Side-chain edits in a minibinder against ribulose-phosphate 3-epimerase

The target is a bacterial ribulose-phosphate 3-epimerase.

Target sequence: MAGKISPSMMCVDFRRLEESVRAMEQAGVEYLHFDIMDGHFVPNFTLGPDFISCVREMTNIPFDYHLMVERPELLLSVFDIRKGDIVTVHQEASIHLQRTLQQIRDMGARPSVALNPATPVYALDEVMDDLELVLIMTVNPGFAGQKLVPSTIRKIAGLKERLRAGGHSHVEIEVDGNVSWDNAAKMRHAGADIFVAGTSSVFRKDEDIQALLAKFRSCIA

Starting binder sequence: GYRAALSRALDEISPRYGLDDRYALHELYQVFLFNYQREGLSIEEVLARVRARAREIAEERARAARS

The predicted pose of the binder on its target:
């Protein structure tokens, strides 16, 4: 299976939003990634429901929601979540993780859980049956421009083996954080399936995003 | 529609106030959507508020750079 791209919508040139969405559609990206930040789980605010609804009017590409929020279960009804969308909650923010993953599935979306760099994979052992994806953060959430946390590459590989050995090979691995050309290739080799692409690769000032997406595809083939 | 008007306004505002980073532009985008969709203001009234917020951001950044 070829690797999949989920471009980060926080990285677009908002003066050219609709044009950017069209270019990403033409490049065949599999998801559009929306970082949701609440100022409590991370010290930043982004992307509210009005913006997401605006993009929903532009495209049928499935959305990839990344909820970097406290008490994410309280926000599931706020967004226009549709069949085939990915909805990711953080393990570290989810007191009732299994119940929240079930809620996501009941909405028709693909339930996913994110792990911060310090959080071990075994934290998910009792919810593997409830997951369609795991998001491995390769930087700490909340800020752009961080360097890759090197141990997270090993975490991707360890998770891949754990999923295989436990009979959960259908669970996809998503990666977010400094997904540069070289890092994307390493992450793909370690077993990542879905790549959140940002300023380290496909969103570069004065460069053609379609050409950069094509280059990115070659790194994750 | 309103997306074209907003795109044109951001093209004007960005160089005028030196706001070309995605965080500032995203905030201005959200100010537009809130005032247009939730408050029901005319596009002209909404754009006046967007320009006012852009000025505030530029002034805040200028003040922070001096301290």
């Amino acid at each position: 299976m070829a690797g999949k791209i989920s471009p980060s919508m926080m990285c677009v040139d908002f003066r050219r939003l609709e044009e950017s969405v069209r270019a990403m559609e033409q490049a065949g990206v599999e998801y559009l990634h929306f970082d949701i930040m609440d100022g409590h789980f991370v010290p930043n605010f982004t992307l509210g429901p009005d913006f997401i609804s605006c993009v929903r009017e532009m495209t049928n590409i499935p959305f990839d929601y990344h909820l970097m929020v406290e008490r994410p279960e309280l926000l599931l009804s706020v967004f226009d979540i549709r069949k085939g969308d990915i909805v990711t909650v953080h393990q570290e923010a989810s007191i009732h993780l299994q119940r929240t993953l079930q809620q996501i599935r009941d909405m028709g979306a693909r339930p996913s859980v994110a792990l911060n760099p310090a959080t071990p994979v075994y934290a998910l052992d009792e919810v593997m049956d409830d997951l369609e994806l795991v998001l491995i953060m390769t930087v700490n959430p909340g800020f752009a421009g961080q360097k890759l946390v090197p141990s997270t590459i090993r975490k991707i590989a360890g998770l891949k083996e754990r999923l295989r050995a436990g009979g959960h090979s259908h669970v996809e691995i998503e990666v977010d954080g400094n997904v540069s050309w070289d890092n994307a290739a390493k992450m793909r080799h370690a077993g990542a399936d879905i790549f959140v692409a940002g300023t380290s690769s496909v969103f570069r000032k004065d460069e053609d995003i379609q050409a950069l997406l094509a280059k990115f595809r070659s790194c994750i083939a | 529609g309103y997306r074209a008007a907003l795109s044109r306004a951001l093209d004007e505002i960005s160089p005028r106030y030196g706001l070309d980073d995605r965080y500032a532009l995203h905030e201005l985008y959200q100010v537009f959507l809130f005032n247009y969709q939730r408050e029901g203001l005319s596009i002209e009234e909404v754009l006046a508020r967007v320009r006012a917020r852009a000025r505030e951001i530029a002034e805040e950044r200028a003040r922070a750079a001096r301290s």

All structures and effects described here are computed predictions, and none has been checked by experiment.

The first mutant carries Y2L, in helix 1 of the binder, where the tyrosine hydrogen bonds to target E57. Computed binding falls sharply, and the starting design remains the baseline. The mutant cannot be placed reliably on the target. Leucine lacks both the hydroxyl and the aromatic ring, so this comparison cannot tell which matters.

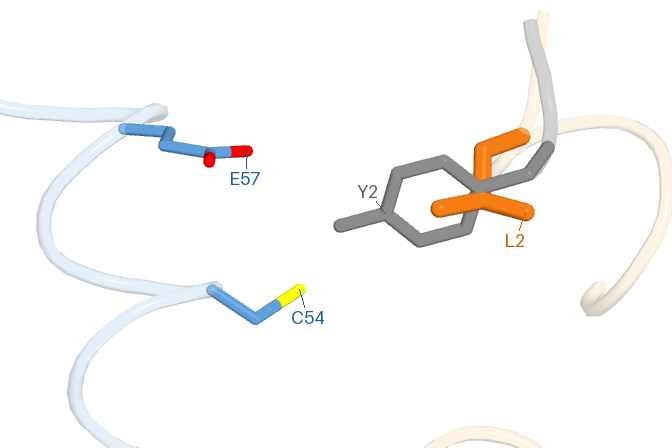
Y2L overlaid on the baseline pose near target C54 and E57, with the old side chain gray, the new one orange and target residues blue. In every panel, a dashed line is a polar contact in that particular model; the description keeps to bonds found in a majority of the models.

The next mutant pairs R3H with L25W. Binder R3 forms salt bridges with target E18 and E57 and rests against M58, while binder L25, in helix 2, lies against target F14 and R15. The pair is expected to hurt badly, and no dependable pose emerges. Histidine is mostly uncharged and tryptophan is bulky, so either edit could be responsible.

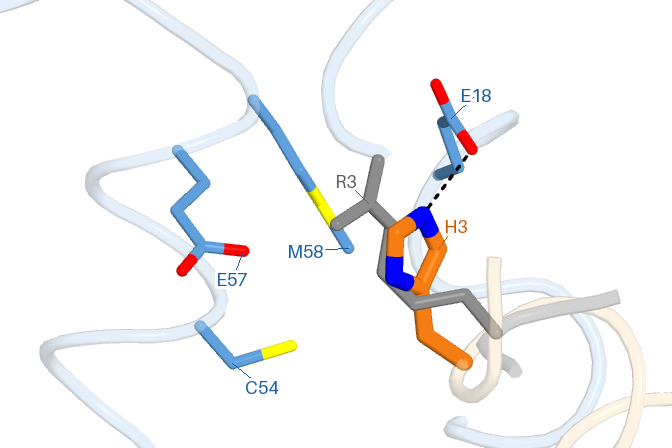
R3H beside target E18, C54, E57 and M58.

R3L changes only the arginine that bridges to target E18 and E57. Computed binding goes down, and the binder's placement becomes uncertain. Leucine cannot pair with a glutamate, which suggests that positive charge is useful here.

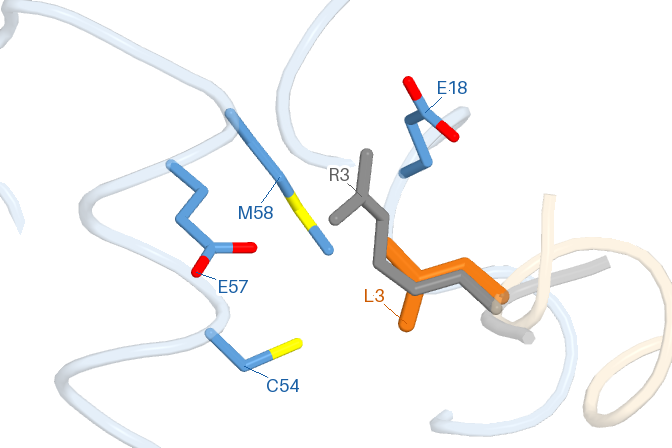
R3L beside target E18, C54, E57 and M58.

In helix 2, R22G replaces an arginine that lies against target M10, C11 and F14. The result is a large drop in computed binding, with no trustworthy pose. Glycine offers this patch no side chain and may also loosen the helix.

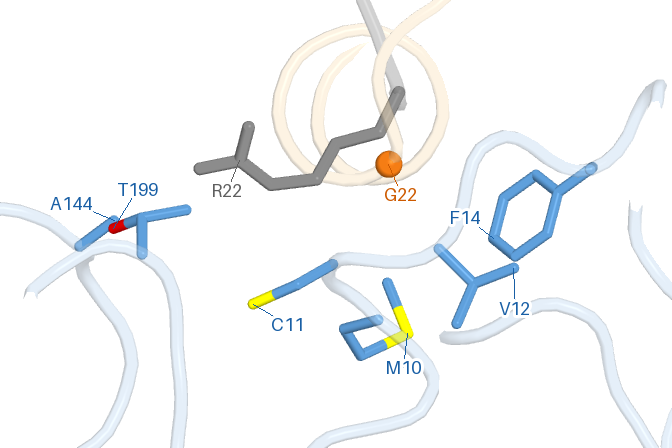
R22G near target M10, C11, V12 and F14.

R22S changes the same arginine, this time together with H26L, whose histidine touches target M10, F14 and L47. Computed binding goes up, and this mutant becomes the baseline. Binder S22 hydrogen bonds to the backbone of target M10 and V12 and still touches F14. Binder L26 keeps the histidine's partners and adds target F51. A small hydroxyl group plausibly suits the exposed backbone, and leucine the hydrophobic patch, but their contributions cannot be separated.

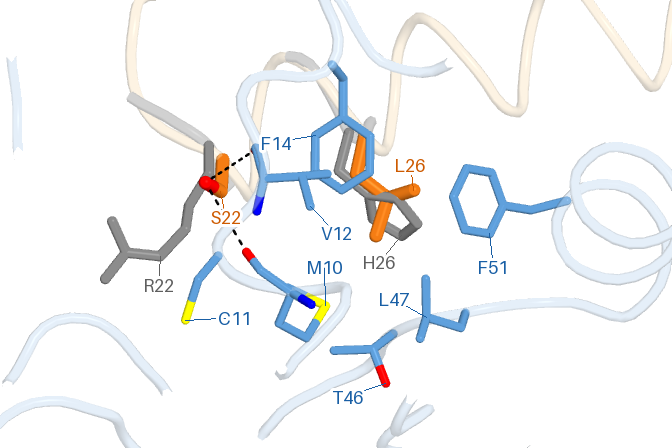
R22S and H26L among target M10, V12, F14, L47 and F51.

R3K revisits the arginine facing target E18, E57 and M58, and comes with Y23N, at a tyrosine resting on target M10. Computed binding is essentially unchanged, and neither edit is kept. Binder K3 retains the salt bridge to target E57 and lies against E18, C54 and M58, while binder N23 only grazes target M10. Lysine appears to supply the needed charge, and the ring at position 23 may be dispensable.

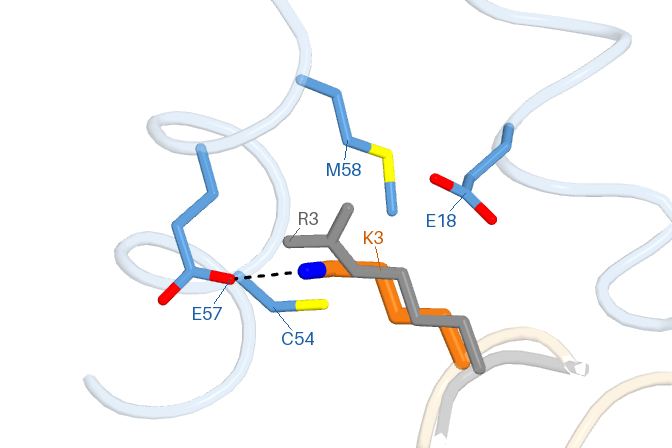
R3K beside target E18, C54, E57 and M58.

Another mutant combines S7D and L26W. Binder S7, in helix 1, hydrogen bonds to target R16 and the backbone of R15, and binder L26 sits among target M10, F14, L47 and F51. Computed binding drops steeply, leaving no reliable pose. Tryptophan may overfill the patch, or aspartate may fail to replace serine as a hydrogen bond donor.

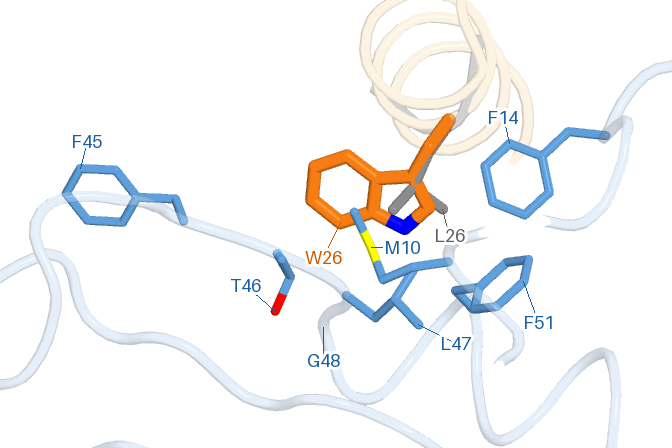
L26W among target M10, F14, L47 and F51.

Q30V alters a helix 2 glutamine that hydrogen bonds to the backbone of target G48 and leans on F51. The edit is expected to hurt greatly. Valine makes no lasting contact with the target, and neighboring binder Y29 trades target F14 for C54. A short, nonpolar side chain probably cannot do the job of glutamine's amide.

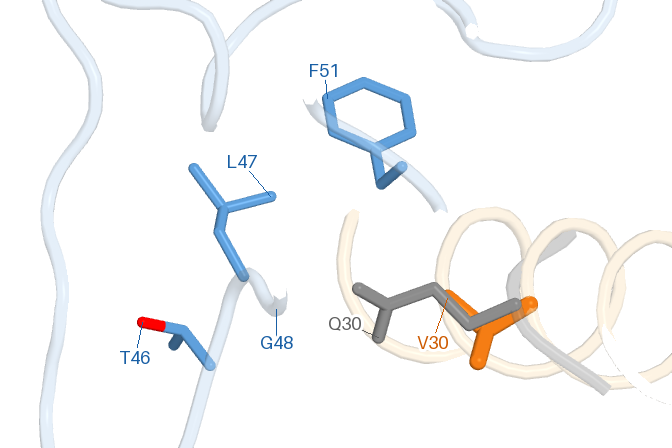
Q30V near target T46, L47, G48 and F51.

L25F puts an aromatic ring where the leucine meets target F14 and R15. Computed binding goes far down, and the model settles on no clear arrangement. Both side chains are hydrophobic, so size or shape is the likely problem, as it may also be in the mutant containing L25W.

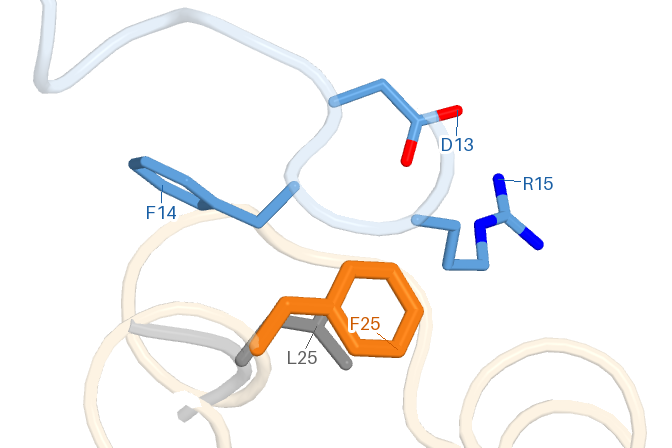
L25F beside target D13, F14 and R15.

L28I changes a helix 2 leucine that has no persistent contact with the target. A large loss of computed binding follows, along with an uncertain pose. The contacts do not explain this, although isoleucine branches closer to the backbone and might disturb the binder's own packing.

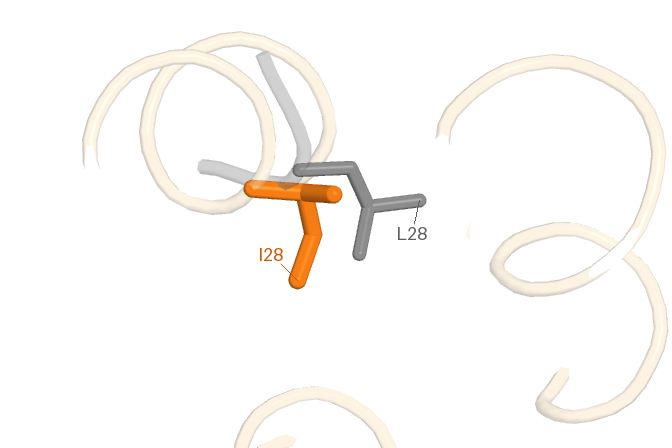
L28I, with no target residue close enough to show.

Q30S places a small polar residue where the glutamine reaches target G48 and F51. This is expected to hurt severely. Binder S30 touches target L47 in place of those partners, and binder Y29 gains contact with target C54. Polarity alone seems insufficient, presumably because serine is too short to reach the same backbone.

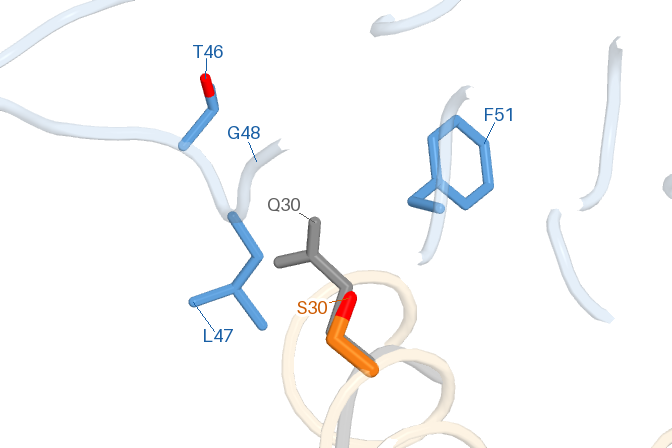
Q30S near target T46, L47, G48 and F51.

A54G lies in binder helix 3, where the alanine makes no regular contact with the target. The edit is expected to help, and it joins the baseline. The glycine also stays clear of the target, while binder R38 stops packing against target D50. These contacts offer no explanation for the gain.

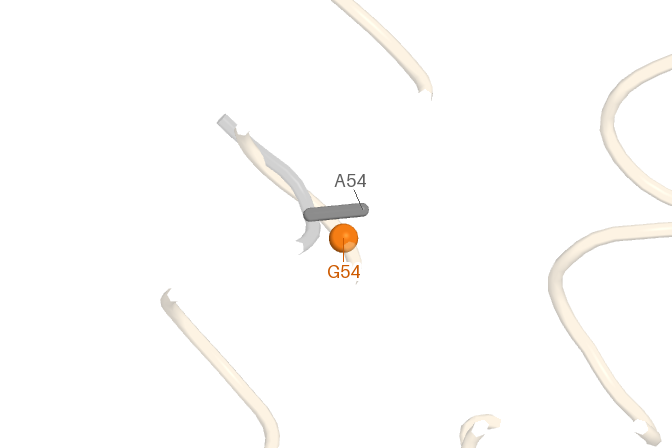
A54G, with no target residue close enough to show.

Y2W enlarges the ring at binder position 2, where the tyrosine in the current baseline only brushes target C54 and E57. Computed binding rises, and the edit is carried forward. The tryptophan merely grazes target C54, and salt bridges disappear between binder R3 and target E18 and between binder D20 and target K205. Contacts therefore do not account for the rise. Taken with Y2L, it suggests that a large aromatic group matters more here than the hydroxyl.

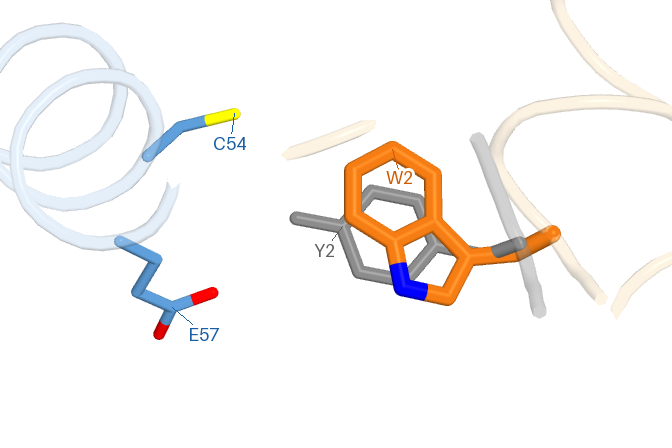
Y2W near target C54 and E57.

F34Y and E39G come together in helix 2. Binder F34 lightly touches target D50, and binder E39 has no consistent partner on the target. Computed binding holds about level, so the baseline stays as it is. The new tyrosine touches target D50 just as lightly and the glycine gains no partner, which suggests that both positions are peripheral.

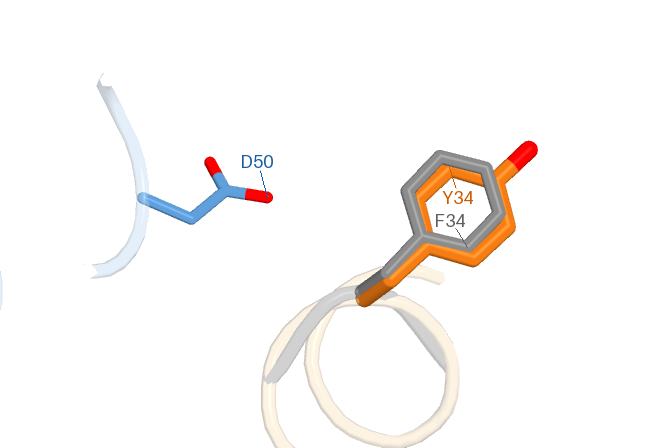
F34Y beside target D50.

S22L and L26M replace the serine bonded to the backbone of target M10 and V12 and the leucine seated among target M10, F14, L47 and F51. Together they send computed binding sharply down, and no credible pose remains. Leucine cannot make serine's side-chain hydrogen bonds, and flexible methionine may fit the patch less well, but neither edit is tested alone.

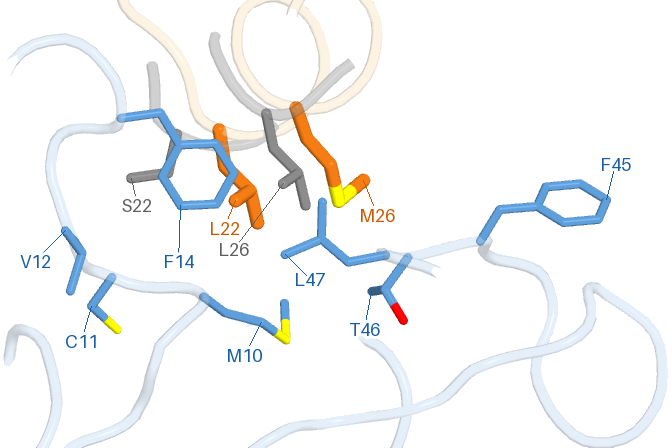
S22L and L26M among target M10, C11, V12, F14 and L47.

Q30L, at the glutamine contacting target G48 and F51, is paired with R55E, at a helix 3 arginine with no stable target contact. The combination is expected to hurt a great deal. Binder L30 still meets target F51 but loses the hydrogen bond, binder E55 finds no target partner, and binder R38 gains a salt bridge to target D50. The missing hydrogen bond would fit the other results at position 30, though the charge reversal may contribute.

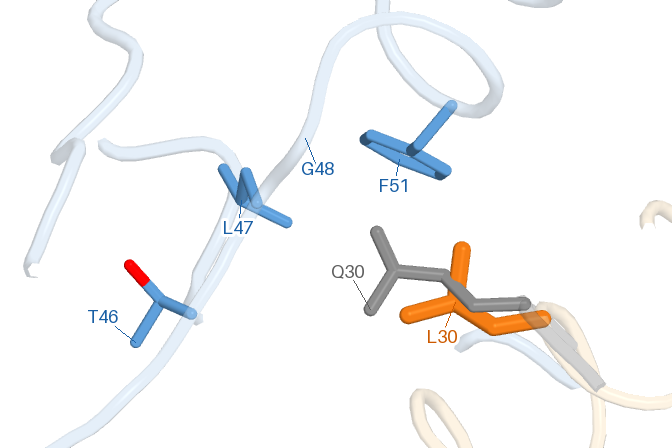
Q30L near target T46, L47, G48 and F51.

Q30D exchanges that same glutamine, with its hold on target G48 and F51, for a shorter, acidic residue. Computed binding declines. The aspartate only skims target F51, binder Y23 picks up target T46, and binder Y29 loses target F14. Aspartate probably lacks the reach or the hydrogen bond donor needed to engage the target backbone.

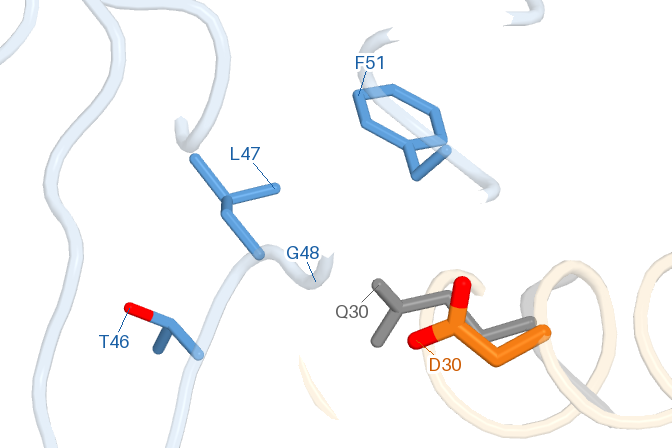
Q30D near target T46, L47, G48 and F51.

The best design in the series carries Y2W, R22S, H26L and A54G. Its computed binding is far above that of the starting design, and its interface is predicted with confidence.

Final binder sequence: GWRAALSRALDEISPRYGLDDSYALLELYQVFLFNYQREGLSIEEVLARVRARGREIAEERARAARS

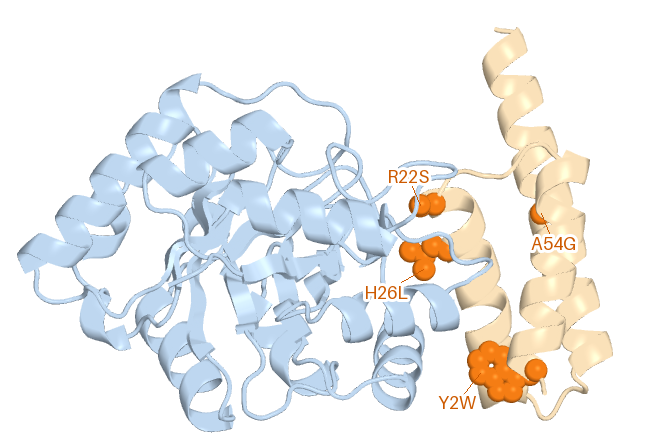
The final complex, with the target pale blue, the binder pale orange and the side chains that differ from the start as orange spheres.

Against this target, the predictions favor a hydrophobic face on helix 2 with well-placed polar groups beside it. Binder L25, L26, Y29 and L33 cover a surface that includes target M10, F14, L17, L47, F51 and C54. Alongside them, a small serine at binder position 22 bonds to the backbone of target M10 and V12, and a long glutamine at position 30 bonds to the backbone of target G48. The support for S22 and L26 applies to them as a pair.

Helix 1 supplies mostly polar contacts. The predictions favor arginine or lysine at binder position 3, facing target E57. Binder S7, L10, D11 and S14 engage target R15 and R16, although none is varied alone. Tryptophan at binder position 2 and glycine at 54 are also favored, for reasons the contacts leave open. The changes to avoid, by these predictions, are leucine at 2 or 3, glycine at 22, aromatic bulk at 25 and possibly 26, isoleucine at 28, and shorter or nonpolar substitutes for Q30.